# Redesigning a nanobody against 7,8-dihydroneopterin aldolase

The target, a bacterial 7,8-dihydroneopterin aldolase: MLEYTIILTNLSLNMEIGVYQQEHGVKQEVLVSVKAKVQLPNPHIEDNIDNVLNYATIKNQIEAIAAKGHIHLVESFADMILSKCMEDKRIKEMRVRVEKTEIFDNAEKVGVEFKRRQA

The starting nanobody: QVQLQESGGGLVQAGGSLRLSCAASGNTFSINTMGWYRQAPGKERELVASIFRSGRTKYADSVKGRFTISRDNAKNTVYLQMNSLKPEDTAVYYCAAYVLGSGPPKSIDLLFRPYWGQGTQVTVSS

Predicted starting complex, target first:
């Protein structure tokens, strides 16, 4: 059993998000960070890409969710990411952090982080 | 309530410059961030530049090195100096102010409410 974590840090997305009517039709920067704990039955990588999970799949899924249309809540966005990515049962636990950068003068970002484990 | 009044738009040849101004009035002490967004026909409104009360700035990649945002906190006015203008900069430019939401927030989704100006047209001819 091979166990490792895929890390994606501060993926910058320009997307429609927000609860206020004034936010519809407006793209805002959102940063997404992910830690995905992966378990694979073969403990030996053997310098072979087929023996590891492709992190680009996670990035592409996040981008696809962001591009579908307006999302009202950062919490909903995080939940959608978790639900889609964890359809791959090799991901045993996933943390998703969603942050906005235009919130506080003295903080670079503010956001939420969700954790989900496979049942 | 915050009201925003833009000025300084117009027609300019490629390579030229314009300076946009936006004055905020009303309940301005709650303004955290001011900035400029733009919207070309058939496109979503997108960030051009933003500035905090501290002077910290952010720019869209497409305008870095060409545009400069500045803020006069005493006048509650934000400026956008636009140099080396290109035809793709043609859009309606909107001033934005982000104001703290009232009451204790239950979610970060409610922290800041945006306010918009009416927009000013910038047209860059080739």
């Amino acid at each position: 059993m091979l166990e490792y974590t895929i890390i994606l840090t501060n993926l910058s997305l320009n997307m429609e998000i927000g609860v206020y009517q004034q936010e519809h039709g407006v793209k805002q920067e959102v940063l997404v960070s992910v830690k995905a704990k992966v378990q694979l039955p073969n403990p030996h990588i053997e310098d072979n890409i087929d023996n590891v999970l492709n992190y680009a799949t996670i990035k592409n899924q996040i981008e696809a969710i962001a591009a579908k249309g307006h999302i009202h809540l950062v919490e909903s966005f995080a939940d959608m990411i978790l639900s889609k990515c964890m359809e791959d049962k090799r991901i045993k636990e996933m943390r998703v952090r969603v942050e906005k950068t235009e919130i506080f003068d003295n903080a670079e970002k503010v956001g939420v982080e969700f954790k989900r484990r496979q049942a | 309530q915050v009201q925003l009044q833009e000025s300084g738009g117009g027609l300019v040849q490629a390579g030229g410059s314009l300076r946009l101004s936006c004055a905020a009035s009303g309940n301005t002490f709650s303004i955290n961030t001011m900035g400029w967004y733009r919207q070309a026909p058939g496109k979503e409104r997108e960030l051009v530049a933003s500035i905090f009360r501290s002077g910290r700035t952010k720019y869209a990649d497409s305008v870095k090195g060409r545009f400069t945002i500045s803020r006069d906190n005493a006048k509650n006015t934000v400026y956008l100096q636009m140099n080396s203008l290109k035809p793709e900069d043609t859009a309606v430019y909107y001033c934005a102010a982000y104001v703290l939401g009232s009451g204790p927030p239950k979610s970060i989704d409610l922290l800041f409410r945006p306010y918009w100006g009416q927009g000013t047209q910038v047209t860059v001819s080739s």

The site is built largely from target loops. In the starting model, the nanobody's CDR3 lies against target V19, Y20 and Q22 and reaches a hydrophobic patch around target L73 and V74. CDR1 and CDR2 meet the target's T101–D105 loop, while the framework leans on target V26 and K27.

All structures and binding effects here are computed predictions, and none is measured. Numbering is sequential along each chain and follows no antibody scheme. Each mutant is compared with the parent sequence, the best design up to that point.

## S54R+Y98N+L110Y

Predicted affinity increases with S54R+Y98N+L110Y, and this mutant becomes the parent sequence. Binder Y110 keeps the leucine's contact with target V19 and its backbone hydrogen bond to target Y20. Binder R54 retains a backbone bond to target D105 but trades the serine's side-chain bond for packing. Binder position 98 has no stable contact before or after, so the contacts offer no clear explanation for the gain.

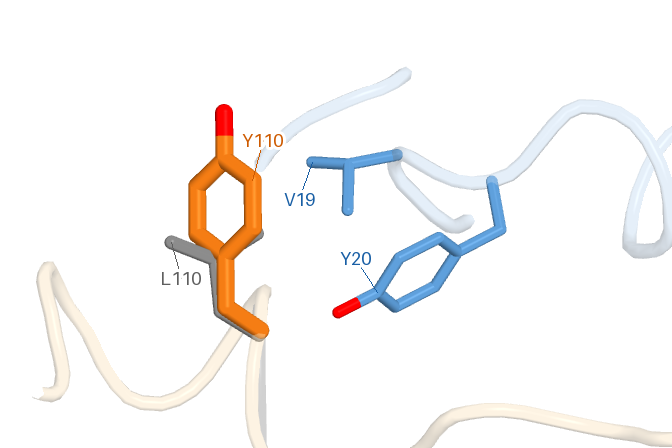
L110Y, with the old side chain in gray, the new one in orange, and target V19 and Y20 in blue. These views use one predicted model apiece and draw its polar contacts as dashes; the text follows the consensus of the predictions, so the two can differ.

## F52L+R53H

The F52L+R53H mutant underperforms in silico and is dropped. The leucine still reaches target E102 and D105 but loses the phenylalanine's contact with target F104, and the salt bridge from binder K58 to target E102 disappears. Binder position 53 only grazes target D105 either way. The lost contacts may account for the decline.

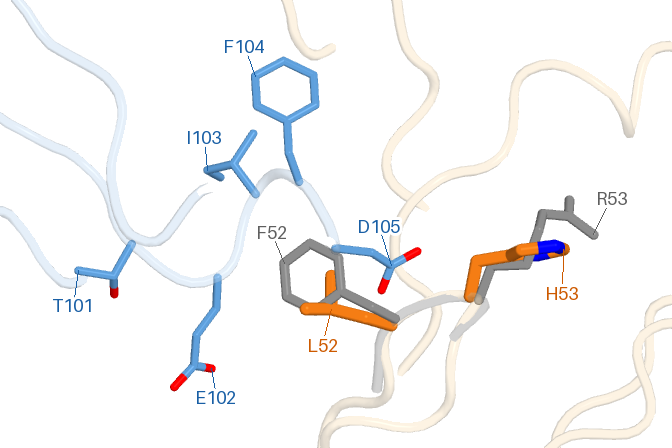
F52L and R53H beside the target's T101–D105 loop.

## N32R+Y110A+P114D

With N32R+Y110A+P114D, predicted affinity decreases sharply, so the parent sequence stays. In the parent, binder N32 hydrogen-bonds to the backbone of target I103, binder Y110 covers target V19, and binder P114 rests against target Y20, Q22 and E23. The mutant cannot be placed reliably, perhaps because all of these patches are disturbed at once.

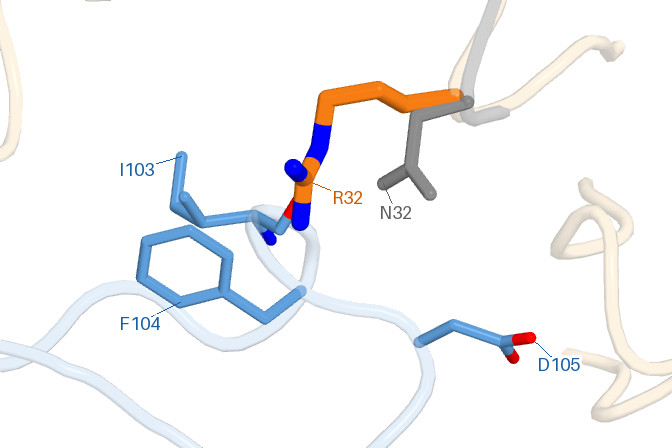
N32R laid onto the earlier design's pose, with target I103, F104 and D105.

## F52G+P114E

F52G+P114E outperforms the parent sequence in silico, and both replacements are carried forward. Binder E114 lies along target Y20–Q22 and hydrogen-bonds to the backbone of target Q21 and Q22, which a proline side chain cannot do. Binder G52 gives up the ring's packing and only brushes target D105.

The nanobody also shifts: its Y37 moves from target V26 to Q22, and its L47 takes over the contact with V26. The new hydrogen bonds may drive the gain, or removing the ring may let the binder settle differently. The two effects cannot be separated.

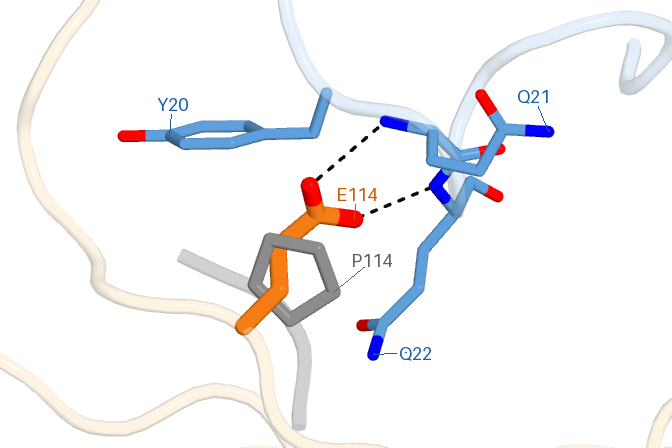
P114E with target Y20, Q21 and Q22, the old binder laid onto the new pose.

## R56N+F112I

Predicted affinity decreases greatly for R56N+F112I, which is discarded. In the parent sequence, R56 hydrogen-bonds to the backbone of target E102 and F104, and F112 sits among target Y20, I103 and F104. The mutant has no dependable binding geometry. Asparagine plausibly lacks the arginine's reach, and isoleucine may not span the two target loops as the ring does.

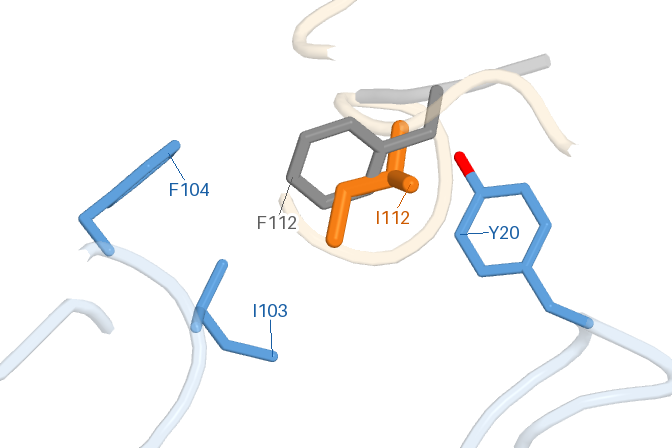
F112I among target Y20, I103 and F104.

## T33R+D109L+Y115N

The T33R+D109L+Y115N mutant underperforms heavily in silico and is not kept. Leucine cannot make the side-chain hydrogen bond from binder D109 to the backbone of target V74. In the parent, T33 only skims target I103, and Y115 bonds to target Q22 through its own backbone. Without a trustworthy model of the mutant complex, the cause stays open.

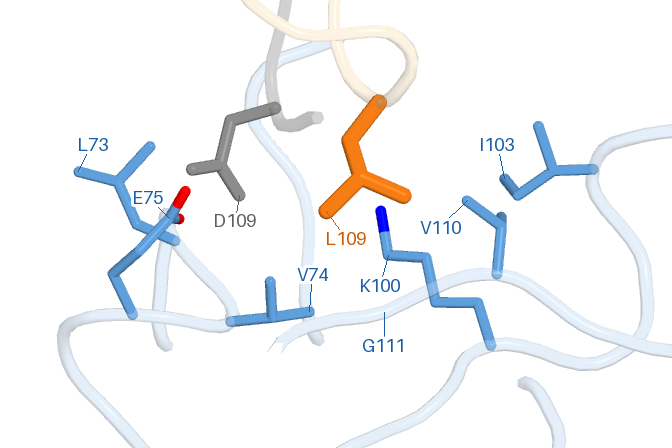
D109L near target L73, V74, E75 and K100.

## R56T+L111F+E114Y

R56T+L111F+E114Y brings a large decrease in predicted affinity, leaving the parent sequence unchanged. It removes binder R56 and E114, whose side chains hold target backbone on separate loops, and enlarges binder L111 where it meets target F104. No convincing placement emerges, so lost hydrogen bonds and crowding are only possible explanations.

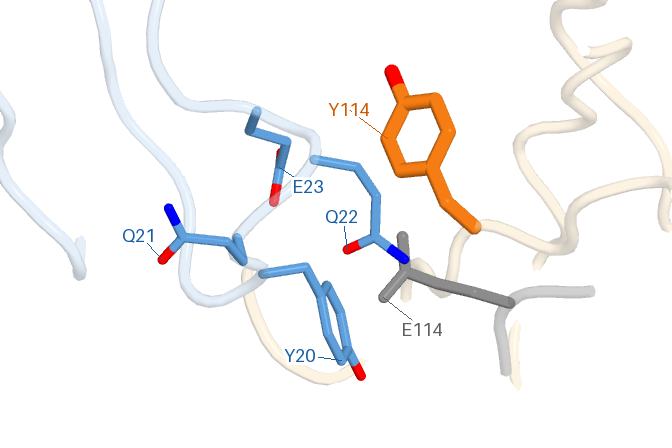
E114Y alongside target Y20 through E23.

## N32V+G52N+R56N

In silico, N32V+G52N+R56N underperforms by a wide margin and is set aside. Valine has no polar group to reproduce the bond from binder N32 to the backbone of target I103. Binder R56 is shortened beside that same loop, and position 52 regains a side chain. The mutant's position is uncertain, but a looser grip on this loop is a reasonable inference.

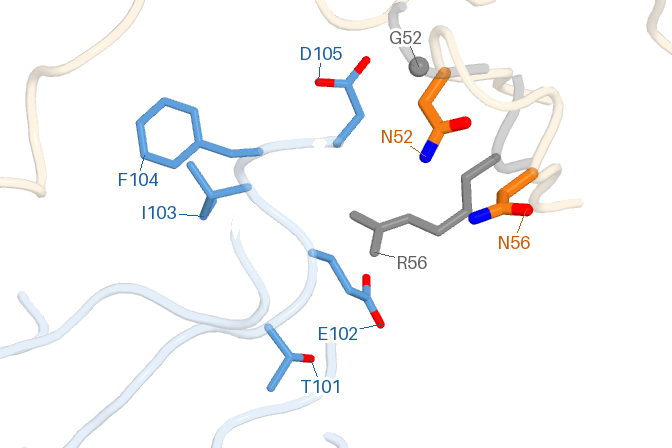
R56N and G52N next to target T101 through D105.

## R54Y+A96G+D109F

Predicted affinity decreases with R54Y+A96G+D109F, so the parent sequence holds. Binder F109 packs broadly against target V74, K100 and V110–V112 and removes a negative charge near target E75, yet it forfeits the hydrogen bond to the V74 backbone. Binder G96 loses most of its contact with target Q22, while binder Y54 keeps the arginine's contacts.

Elsewhere, binder Y110 gains a hydrogen bond to target E75, but binder Y37 and R56 lose bonds to target backbone. The added packing apparently does not repay these losses.

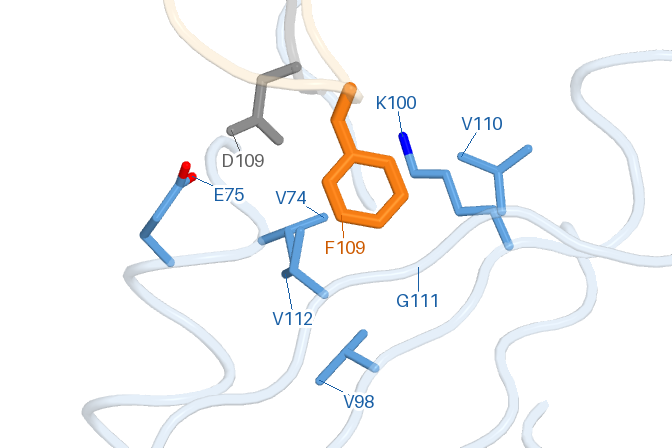
D109F with target V74, E75, K100 and V110 through V112.

## A97K+D109Y+E114I

The A97K+D109Y+E114I mutant strongly underperforms in silico and goes no further. It removes the binder carboxylates that hydrogen-bond to the backbone of target V74, Q21 and Q22. It also puts a long, charged side chain at binder position 97, whose backbone bonds to target Q22. Any of these could contribute, and the modelled complex is too uncertain to say which.

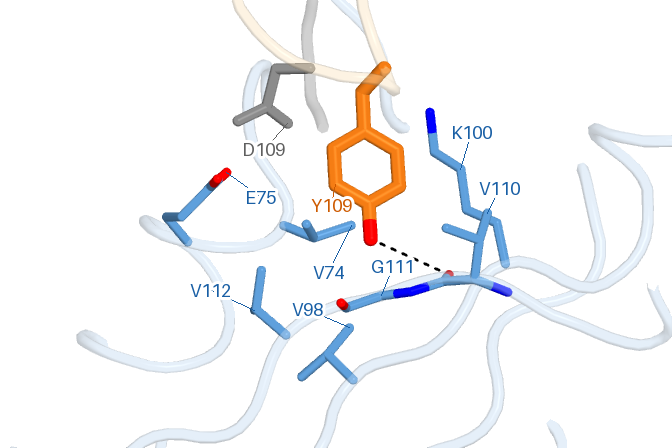
D109Y near target V74, E75, K100 and V110 through V112.

## K58M+L100N+D109E

For K58M+L100N+D109E, predicted affinity decreases steeply, and the parent sequence is retained. Methionine cannot form the salt bridge from binder K58 to target E102, and asparagine is a polar substitute for binder L100 against target F104. Binder E109 keeps its charge but carries it farther out. With no reliable pose, that conservative replacement cannot be judged separately.

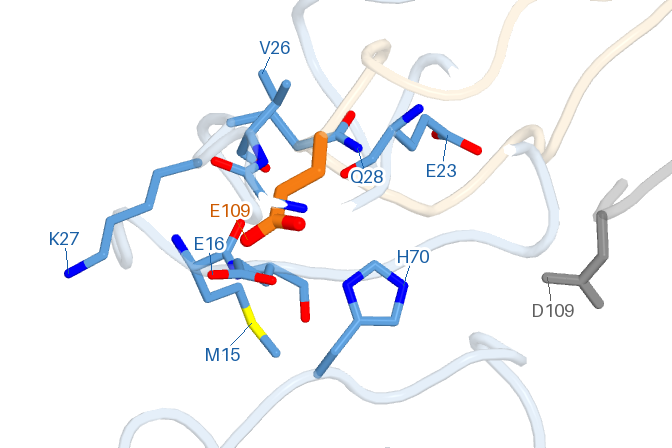
D109E laid onto the earlier design's pose, with target residues including E16, E23, V26 and K27.

## G55P+R56T+I108F

G55P+R56T+I108F underperforms severely in silico and is dropped. Binder G55 and R56 both hydrogen-bond to target D105 through their backbones, and proline, which is rigid and lacks an amide hydrogen, may disrupt that arrangement. Phenylalanine may also fit poorly where binder I108 nestles against target V74 and V110–V112. The mutant yields no credible complex in which to check either idea.

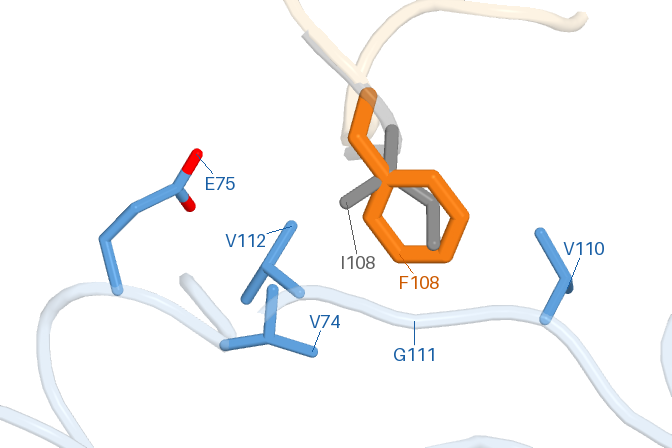
I108F beside target V74, E75 and V110 through V112.

## R56S+I108L+E114I

A large decrease in predicted affinity follows R56S+I108L+E114I, and the mutant is not adopted. Leucine preserves the hydrophobicity of binder position 108 while changing its branching. The other replacements remove side chains that bond to the backbone of target E102, F104, Q21 and Q22. The binding mode is unresolved, and the result does not show whether leucine alone would be tolerated.

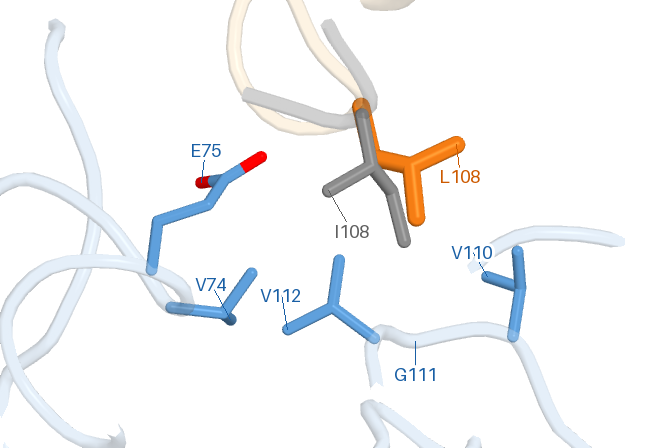
I108L with target V74, E75 and V110 through V112.

## G52L+R56Y+L111G

The G52L+R56Y+L111G mutant greatly underperforms the parent sequence in silico and is discarded. Glycine strips away the binder side chain at 111 that meets target F104, and it may loosen a backbone that bonds to target Y20. CDR2 meanwhile gains bulk at 52 and loses the arginine at 56. These are candidate causes only, since the mutant cannot be positioned with confidence.

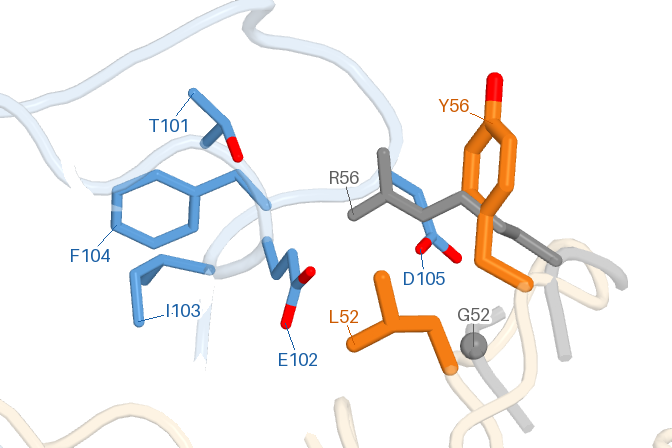
R56Y and G52L along the target's T101–D105 loop.

## R53G+A97S+Y115M

Predicted affinity decreases sharply with R53G+A97S+Y115M, so none of the replacements is kept. In the parent sequence these positions bond through their backbones, R53 to target D105, and A97 and Y115 to target Q22. Such bonds could in principle survive, so the contacts do not explain why a well-defined complex is lost. The side chains may help hold the binder's loops in shape.

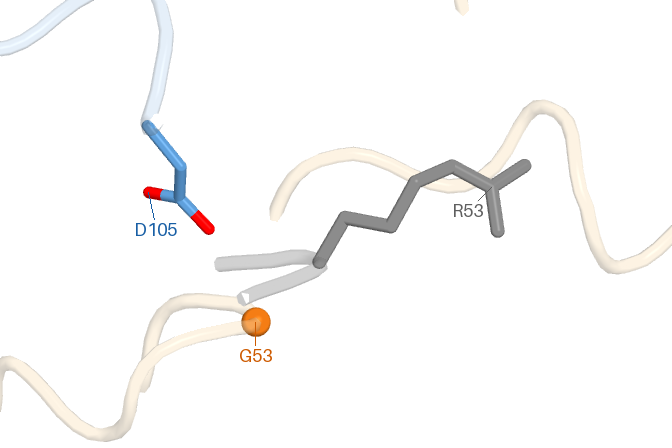
R53G next to target D105.

## T33K+G101R+Y110F

With T33K+G101R+Y110F, predicted affinity increases, giving a new parent sequence. Where the threonine hardly reaches target I103, binder K33 hydrogen-bonds to the backbone of target E102. Binder F110 keeps the tyrosine's packing against target V19 and L73, suggesting that the hydroxyl is dispensable, and binder R101 makes no persistent contact.

Binder R56 loses its bonds to the backbone of target E102 and F104, along with its packing against D105. The lysine may compensate, although its effect is not isolated.

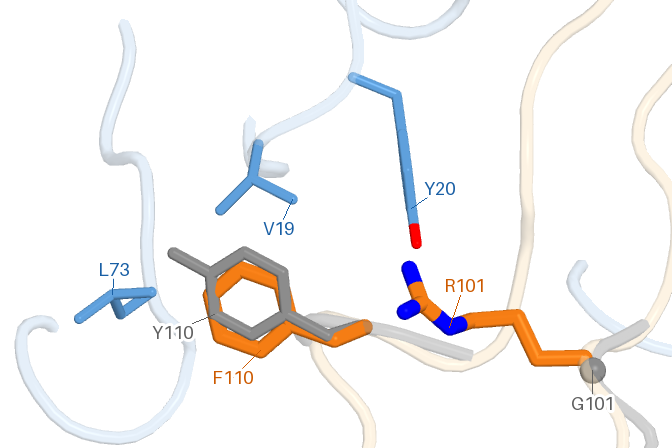
Y110F and G101R, with target V19, Y20 and L73.

## L100V+F110V

L100V+F110V underperforms in silico, and the parent sequence stands. Valine at binder position 100 scarcely reaches target F104, which the leucine contacts well. At binder position 110, valine loses the packing against target V19 and L73 and merely brushes target Y20. Both side chains remain hydrophobic, so insufficient reach is the likely problem.

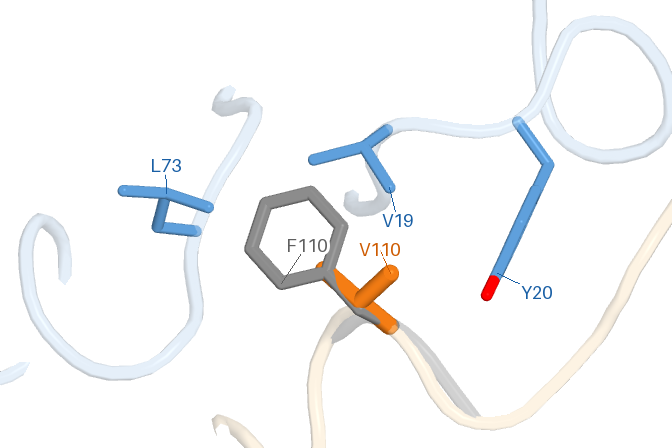
F110V near target V19, Y20 and L73.

## A96E+A97K+I108Q

Predicted affinity decreases greatly for A96E+A97K+I108Q, which is not carried forward. Large charged residues replace the binder alanines beside target Q22, and a polar amide replaces binder I108 at the hydrophobic patch around target V74. Crowding and the cost of burying polar groups are plausible causes, though there is no reliable structure to confirm them.

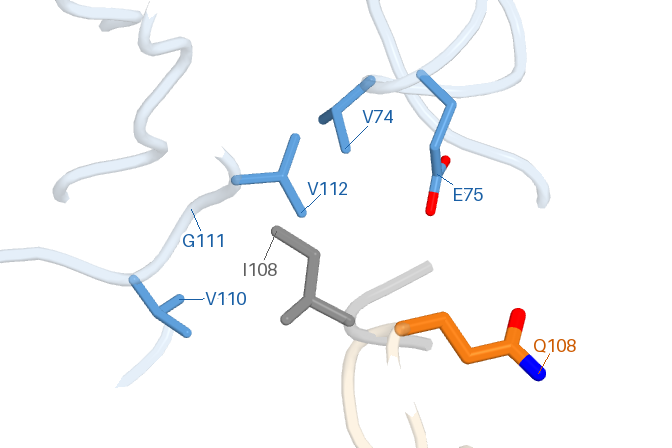
I108Q laid onto the earlier design's pose, with target V74, E75 and V110 through V112.

## The resulting design

The best design overall: QVQLQESGGGLVQAGGSLRLSCAASGNTFSINKMGWYRQAPGKERELVASIGRRGRTKYADSVKGRFTISRDNAKNTVYLQMNSLKPEDTAVYYCAANVLRSGPPKSIDFLFREYWGQGTQVTVSS

Relative to the start, it carries T33K+F52G+S54R+Y98N+G101R+L110F+P114E. It outperforms the starting nanobody in silico by a wide margin, and its interface is predicted with moderate confidence.

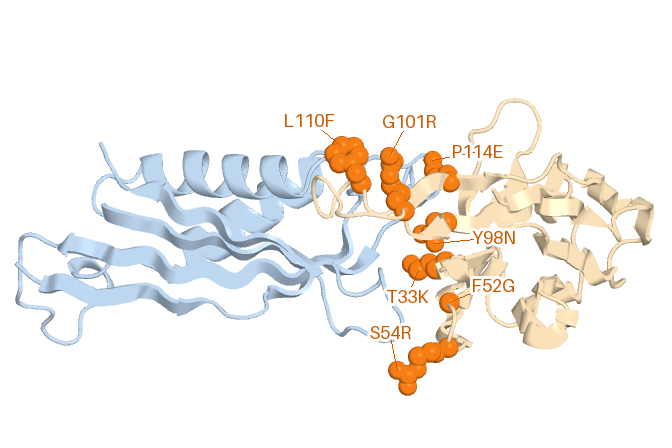
The whole final complex, with the target in pale blue, the binder in pale orange, and side chains that differ from the start as orange spheres.

## What this target wants from a binder

The predictions favor polar side chains that reach the target's backbone: glutamate at binder 114 for target Q21 and Q22, aspartate at 109 for target V74, asparagine at 32 for target I103, and lysine at 33 for target E102. Binder R56 ends up bonded to the backbone of target T101, binder K58 forms a salt bridge with target E102, and the backbone of binder 53–56 cradles target D105.

They also favor a hydrophobic CDR3 face with enough reach. This means isoleucine at binder 108 against target V74 and V110–V112, an aromatic ring at binder 110 over target V19 and L73, and binder L100, L111 and F112 around target F104. Small residues accompany these in the best design, with glycine at binder 52 and alanine at 96 and 97.

The predictions disfavor trading the carboxylates at binder 109 and 114 for hydrophobic bulk, replacing binder R56, shrinking the hydrophobic CDR3 residues or making them polar, and putting large charged residues at binder 96 and 97. Because every mutant combines replacements, these preferences are inferred from recurring patterns, and none is established for a single position alone.